The target is a DUF370 domain-containing protein from Bacillota.

Target sequence: MLLHIGGDTVVRTGDIIGIFDMDTSTVGKATRDFLTKAEQQKRVQYVNYDLPKSYVLTKETVYISPLNVSTLIKRWK

Starting nanobody, numbered sequentially along the chain: QVQLVESGGGLVQPGRSLRLSCAASGYDISYSLMAWYRQAPGKQRELVASINSDGNAAYADSVKGRFTISRDNGKNTVYLQMNSLKPEDTAVYYCNVGLLGYWGQGTQVTVSS

Predicted complex (target, then binder):
Amino acid sequence: MLLHIGGDTVVRTGDIIGIFDMDTSTVGKATRDFLTKAEQQKRVQYVNYDLPKSYVLTKETVYISPLNVSTLIKRWK
Amino acid sequence: QVQLVESGGGLVQPGRSLRLSCAASGYDISYSLMAWYRQAPGKQRELVASINSDGNAAYADSVKGRFTISRDNGKNTVYLQMNSLKPEDTAVYYCNVGLLGYWGQGTQVTVSS
């Protein structure tokens, strides 16, 4: 199944580890270490150039999305 | 280890300009999404501007056309140029490394006649 996460970007739902609010999510050490590596290794993909509202975490890539977490969850159902 | 230090805030009259700086240490921000947030008394913190690692910027509607975010990766610093300031812009402004959740201590901006 595919989830549309804004712009022309779709992600396989089976690849998604988590969906997080950009503004309010508190991340633990393990998640922060993973995100740090993803930034340093250029594995962060910007869906478009709108204000970031959420990020979608997969094993290989972190997607920065302009869609709210609530919108993404509605689309997944 | 990672520190973000904001500066450049102050008390100014409506219509004037301020330039905020956010100096990062302990982390190279060259590949990071950087953002400015603001929080007025009694209100929720709101995202004002963001700039991705490629230099592409986005803005909240309330500041679009008046504020400009920029970055100087050589100085490990992010800026917010705030023009045509309004009383509604009064807030503490925070710099943030977006994905990693590192925050500065904030700098106060007060716009008052």

All structures and binding effects here are computed rather than measured, and may be mistaken.

## Design 1: positions 58 and 100

The first entry is p.Ala58Phe + p.Leu100Asn. Predicted affinity for the target: far worse than the baseline, our starting nanobody. Ala58 in CDR2 rests against the target's Asp50 and Leu51. Leu100 in CDR3 touches target Leu35 and hydrogen-bonds to Arg32 through its backbone. The variant has no reliable modelled placement, so the added bulk at 58, the polarity at 100, or both could be responsible.

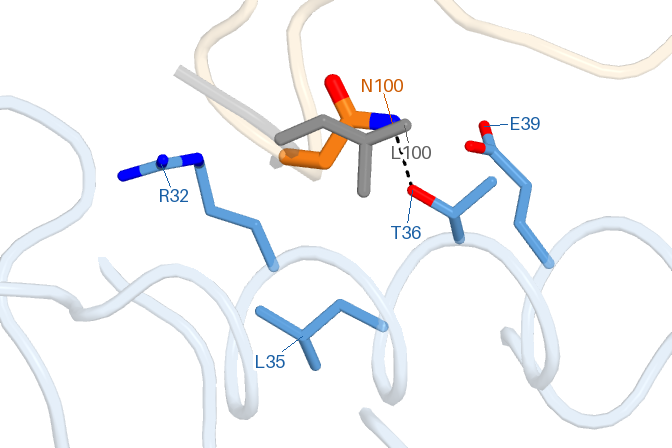
The p.Leu100Asn edit beside Arg32, Leu35, Thr36 and Glu39, with the old side chain gray, the new one orange and target residues blue. These views use one predicted model apiece and draw its polar contacts as dashes; some don't hold up in repeat predictions, and the text doesn't count them.

## Design 2: position 58

With p.Ala58Asn applied, binding is predicted to be much reduced. Again the complex cannot be placed with confidence. Both replacements are larger than alanine, which suggests little room against the target's Asp50–Leu51 loop.

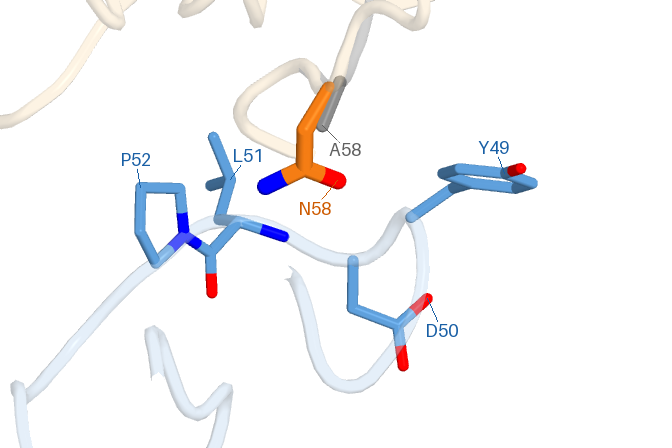
The p.Ala58Asn variant laid onto the earlier pose, near target Tyr49, Asp50, Leu51 and Pro52.

## Design 3: position 99

The p.Leu99Phe mutant should bind less avidly than the baseline. Leu99 in CDR3 occupies a largely hydrophobic pocket formed by target Met22, Val44, Tyr55, Val62 and Ile64, with Glu39 alongside. Phenylalanine gains Leu35 but loses Met22. It is suitably nonpolar, but its rigid ring may be the wrong shape.

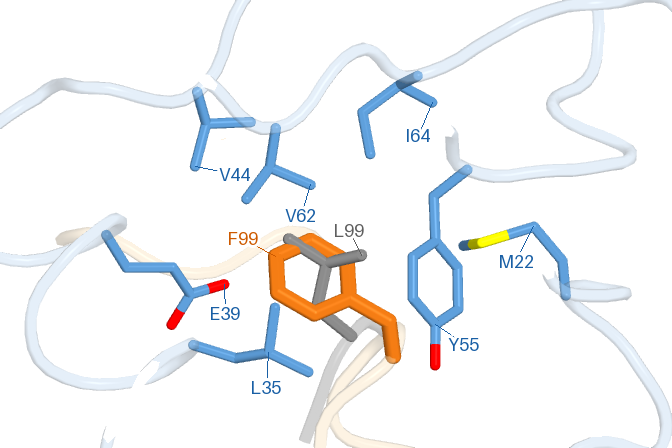
The p.Leu99Phe edit among target Met22, Leu35, Val44, Tyr55, Val62 and Ile64.

## Design 4: position 99

The predicted effect of p.Leu99Asp is weaker binding. Aspartate gives up leucine's hydrophobic contacts and lies close to target Glu39, another negative charge. An unfilled pocket and charge repulsion plausibly both contribute.

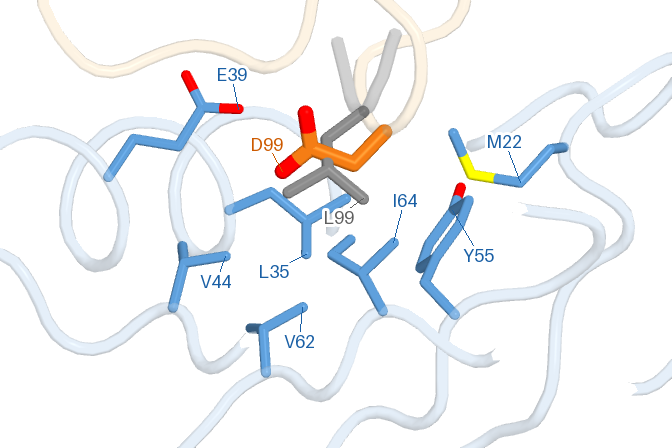
The p.Leu99Asp edit with target Glu39, Met22, Val44 and Tyr55.

## Design 5: positions 99 and 101

According to the prediction, p.Leu99Ile + p.Gly101Ile binds worse than the baseline. Ile99 reaches target Leu35 but loses Met22 and Val62. Gly101 in CDR3 only grazed target Arg32, whereas Ile101 lies against Arg32, Leu35 and Thr36. Elsewhere, the binder's Leu33, Tyr37 and Ala58 lose target Pro52, Asp23 and Asp50, respectively. The local gains may come at the price of shifting the whole binder, though neither edit can be singled out.

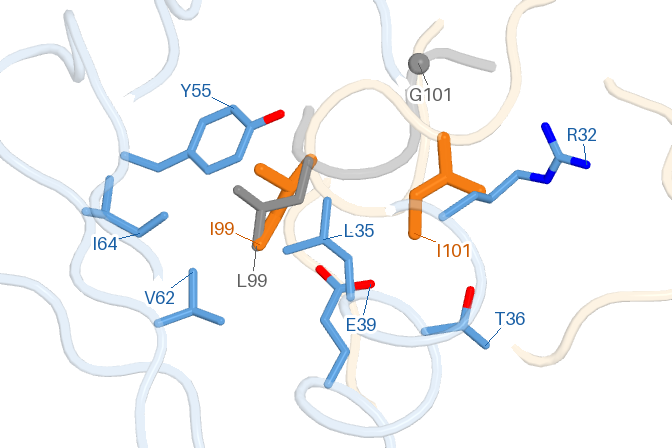
The p.Leu99Ile + p.Gly101Ile edits with target Arg32, Leu35, Thr36, Tyr55, Val62 and Ile64.

## Design 6: position 31

Next comes p.Tyr31Asn. Predicted affinity: improved. Tyr31 in CDR1 leaned on target Lys42, while asparagine merely brushes Glu39, Gln40, Lys42 and Tyr46. The binder's Leu99 also loses target Glu39. These contacts do not explain the gain, although a small polar residue may suit this polar patch better than a ring. This design becomes the baseline.

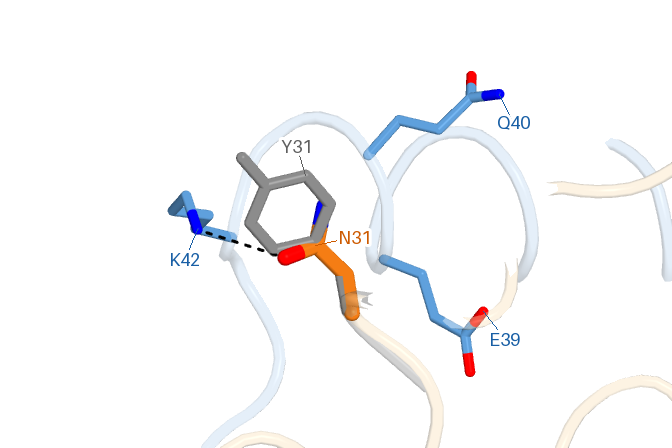
The p.Tyr31Asn edit near target Glu39, Gln40 and Lys42.

## Design 7: position 99

With p.Leu99Met applied, binding is expected to fall sharply. Methionine keeps most of the pocket contacts, loses target Val44, and adds Leu35, Glu39 and a backbone hydrogen bond to Tyr55. In CDR2, however, Ser53 loses its backbone hydrogen bond to target Tyr46. The fit at 99 looks reasonable, so the cost may lie in how the rest of this binder sits. Leu99 stays.

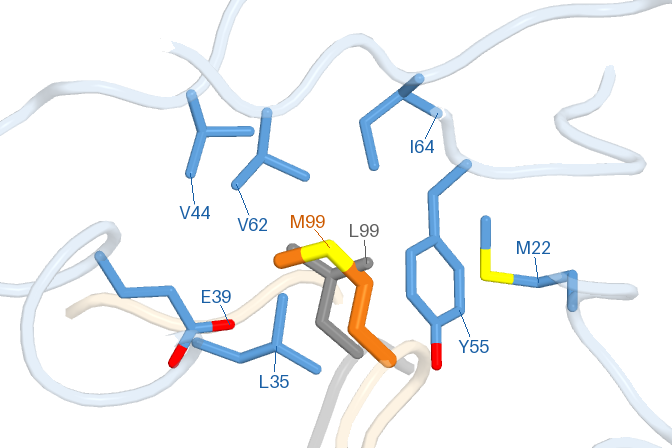
The p.Leu99Met edit among target Met22, Leu35, Glu39, Val44 and Tyr55.

## Design 8: position 59

The p.Tyr59Glu mutant should bind about as well as the baseline. Either side chain at this CDR2 position only skims target Leu51, probably why such a large chemical change matters so little. The edit is not kept.

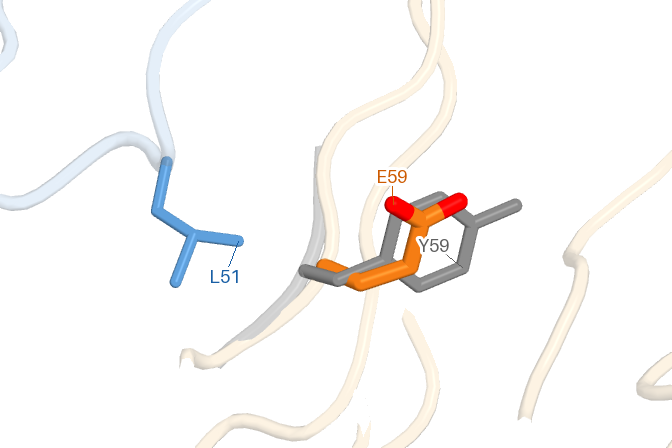
The p.Tyr59Glu edit beside target Leu51.

## Design 9: position 98

The expected effect of p.Gly98Met is stronger binding. Glycine in CDR3 scarcely reached target Met22. Methionine settles against both Met22 and Pro52, while the binder's framework Leu47 loses Pro52. A long, flexible side chain seems to fill nonpolar space that glycine left open. Met98 joins Asn31 in the baseline.

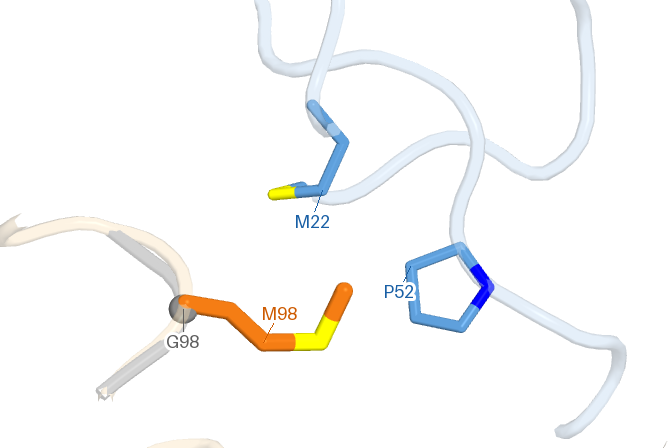
The p.Gly98Met edit with target Met22 and Pro52.

## Design 10: position 98

According to the prediction, p.Met98Val binds worse than the baseline. Valine touches target Met22 but not Pro52, which returns to the binder's Leu47. The neighbouring Leu99 also loses Met22. Reach therefore seems to matter at 98, along with hydrophobicity.

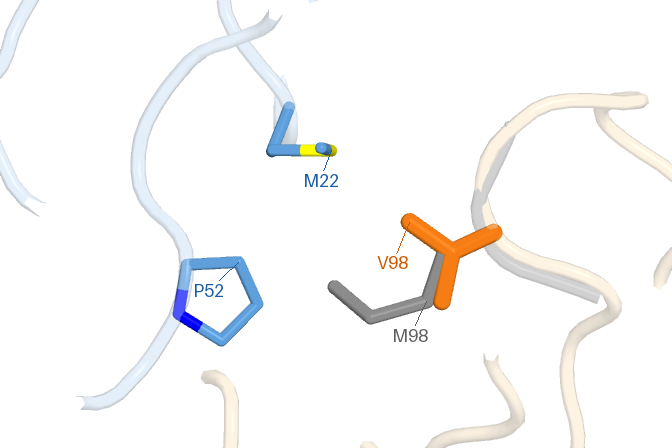
The p.Met98Val edit with target Met22 and Pro52.

## Design 11: positions 53 and 99

Now take p.Ser53Arg + p.Leu99Met. Predicted affinity: improved. Arg53 preserves serine's backbone and side-chain hydrogen bonds to target Tyr46, lies along Lys42 and Tyr46, and adds a hydrogen bond to the backbone of Val44. Met99 keeps all of leucine's pocket contacts and adds target Leu35. The binder's Asn31 gains target Glu39, while its Leu100 loses Thr36 and Glu39.

The same p.Leu99Met edit fared badly in design 7, but now both Met98 and Arg53 are present, and the Val44 contact and Tyr46 backbone bond survive. Its effect apparently depends on context, and this pair does not separate the two contributions. Both edits enter the baseline.

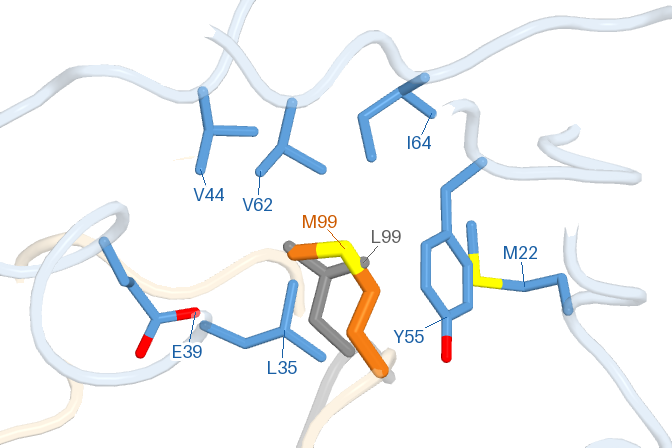
The p.Leu99Met edit among target Met22, Leu35, Val44, Tyr55, Val62 and Ile64.

## Design 12: positions 27 and 59

With p.Tyr27Gln + p.Tyr59Leu applied, modelled binding stays about the same. Tyr27 in CDR1 touched target Thr36 and hydrogen-bonded to Glu39; glutamine keeps only a glancing contact with Thr36. The binder's Asn31 also loses Glu39, while Leu59 remains marginal to target Leu51. Unless the edits offset each other, Tyr27's contacts matter less than they appear to. Neither edit is kept.

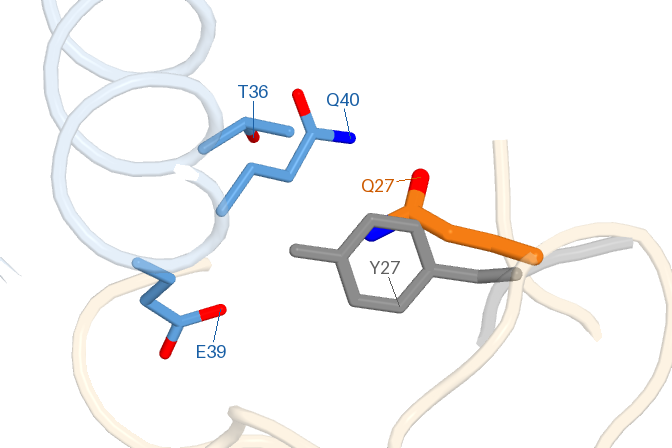
The p.Tyr27Gln edit near target Thr36, Glu39 and Gln40.

## Design 13: position 31

The p.Asn31Tyr mutant should bind far less avidly than the baseline. Asn31 now nestles against target Glu39 and Lys42, and restoring tyrosine leaves no trustworthy modelled complex. The direction agrees with design 6. The larger effect might reflect crowding, since the binder's Arg53 now also lies against Lys42.

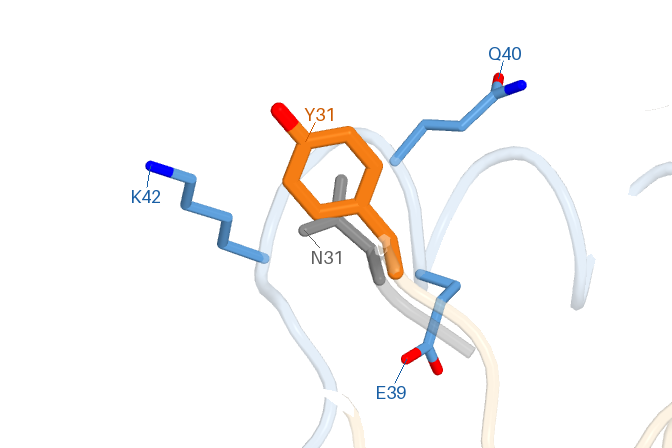
The p.Asn31Tyr edit near target Glu39, Gln40 and Lys42.

## Design 14: position 53

The computed effect of p.Arg53Leu is much weaker binding. Leucine still touches target Tyr46, but the Lys42 contact and the hydrogen bonds to Val44 and Tyr46 disappear. This strand seems to need a polar partner, and leucine's side chain cannot hydrogen-bond.

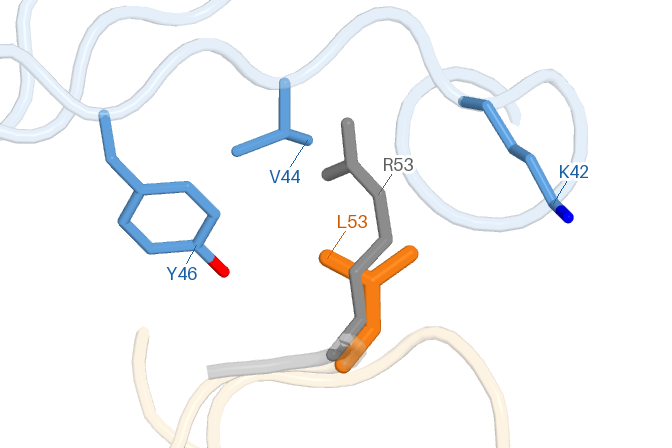
The p.Arg53Leu edit with target Lys42, Val44 and Tyr46.

## Design 15: position 53

According to the prediction, p.Arg53Tyr binds worse than the baseline. Tyrosine likewise keeps only the contact with target Tyr46, and its hydroxyl replaces none of the lost bonds. The binder's Leu100 gains target Glu39, though that does not clearly explain why the drop is smaller than with leucine. Both results point to arginine's combination of reach and hydrogen-bond donors.

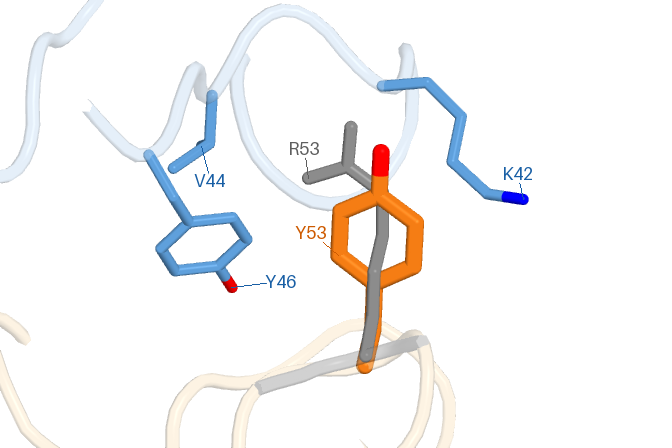
The p.Arg53Tyr edit with target Lys42, Val44 and Tyr46.

## Design 16: position 100

Consider p.Leu100Tyr. Predicted affinity: far worse. Tyrosine touches target Arg32, Leu35 and Glu39 and hydrogen-bonds to Thr36 and Glu39, but leucine's backbone bond to Arg32 is gone. The binder's Tyr27 also loses target Thr36, and its Arg53 loses the hydrogen bonds to Tyr46. Accommodating the ring against the target helix may pull the binder away from more valuable contacts.

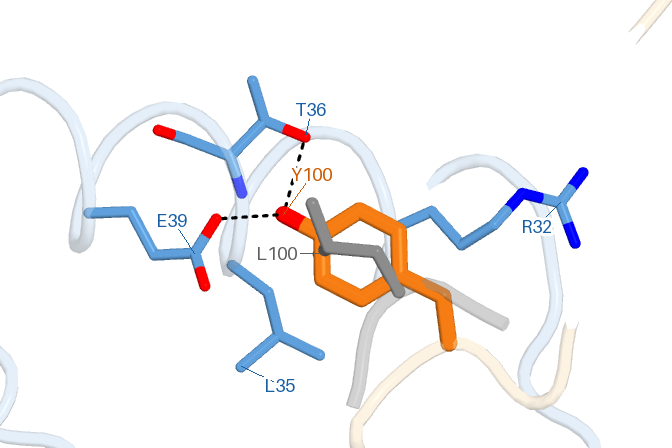
The p.Leu100Tyr edit with target Arg32, Leu35, Thr36 and Glu39.

## Design 17: position 102

With p.Tyr102Arg applied, binding is expected to be reduced. Tyr102 in CDR3 lies against target Arg32, whereas arginine finds no stable partner, perhaps because the positive charges repel. The binder's Tyr27 and Asp28 gain hydrogen bonds to target Gln40, but Asn31, Met99 and Leu100 lose target Glu39, Val44 and Leu35, respectively. Tyr102 stays.

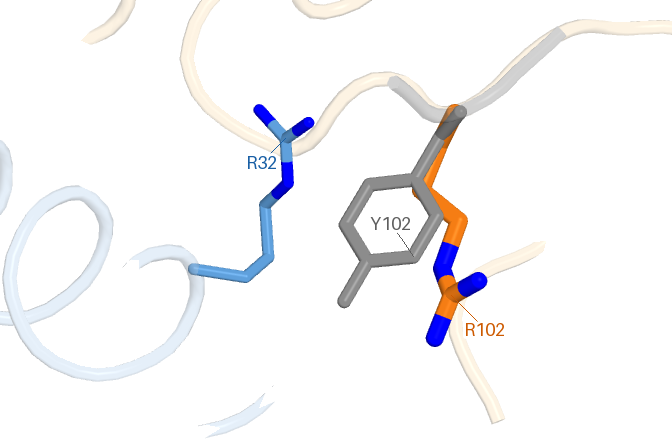
The p.Tyr102Arg edit beside target Arg32.

## What the predictions favor

Design 11 is the best overall, carrying p.Tyr31Asn + p.Ser53Arg + p.Gly98Met + p.Leu99Met. It has a confidently modelled interface and is predicted to bind far better than the starting nanobody.

Final sequence: QVQLVESGGGLVQPGRSLRLSCAASGYDISNSLMAWYRQAPGKQRELVASINRDGNAAYADSVKGRFTISRDNGKNTVYLQMNSLKPEDTAVYYCNVMMLGYWGQGTQVTVSS

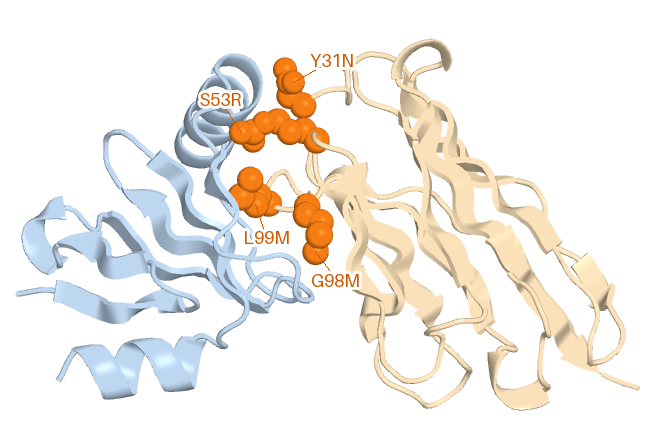
The whole final complex, with the target pale blue, the binder pale orange and side chains that differ from the start as orange spheres.

The predictions favor flexible hydrophobic side chains in CDR3. Met98 spans target Met22 and Pro52, while position 99 fills the pocket around Val44, Tyr55, Val62 and Ile64. Leucine suits 99, and methionine succeeds there only in the design that also has Met98 and Arg53. Leu100 and Tyr102 hold the target helix at Leu35 and Arg32.

At the polar edge, they favor arginine at binder position 53, hydrogen-bonding to target Val44 and Tyr46, and a compact asparagine at 31 beside Glu39 and Lys42. Position 58 seems best left small, while 59, and possibly 27, tolerates change.

They disfavor rings at 31, 53, 99 and 100, leucine at 53, a short side chain at 98, and like charges facing target Glu39 or Arg32. New local contacts are not enough: the favored edits also preserve the binder's hydrogen bonding to target Tyr46.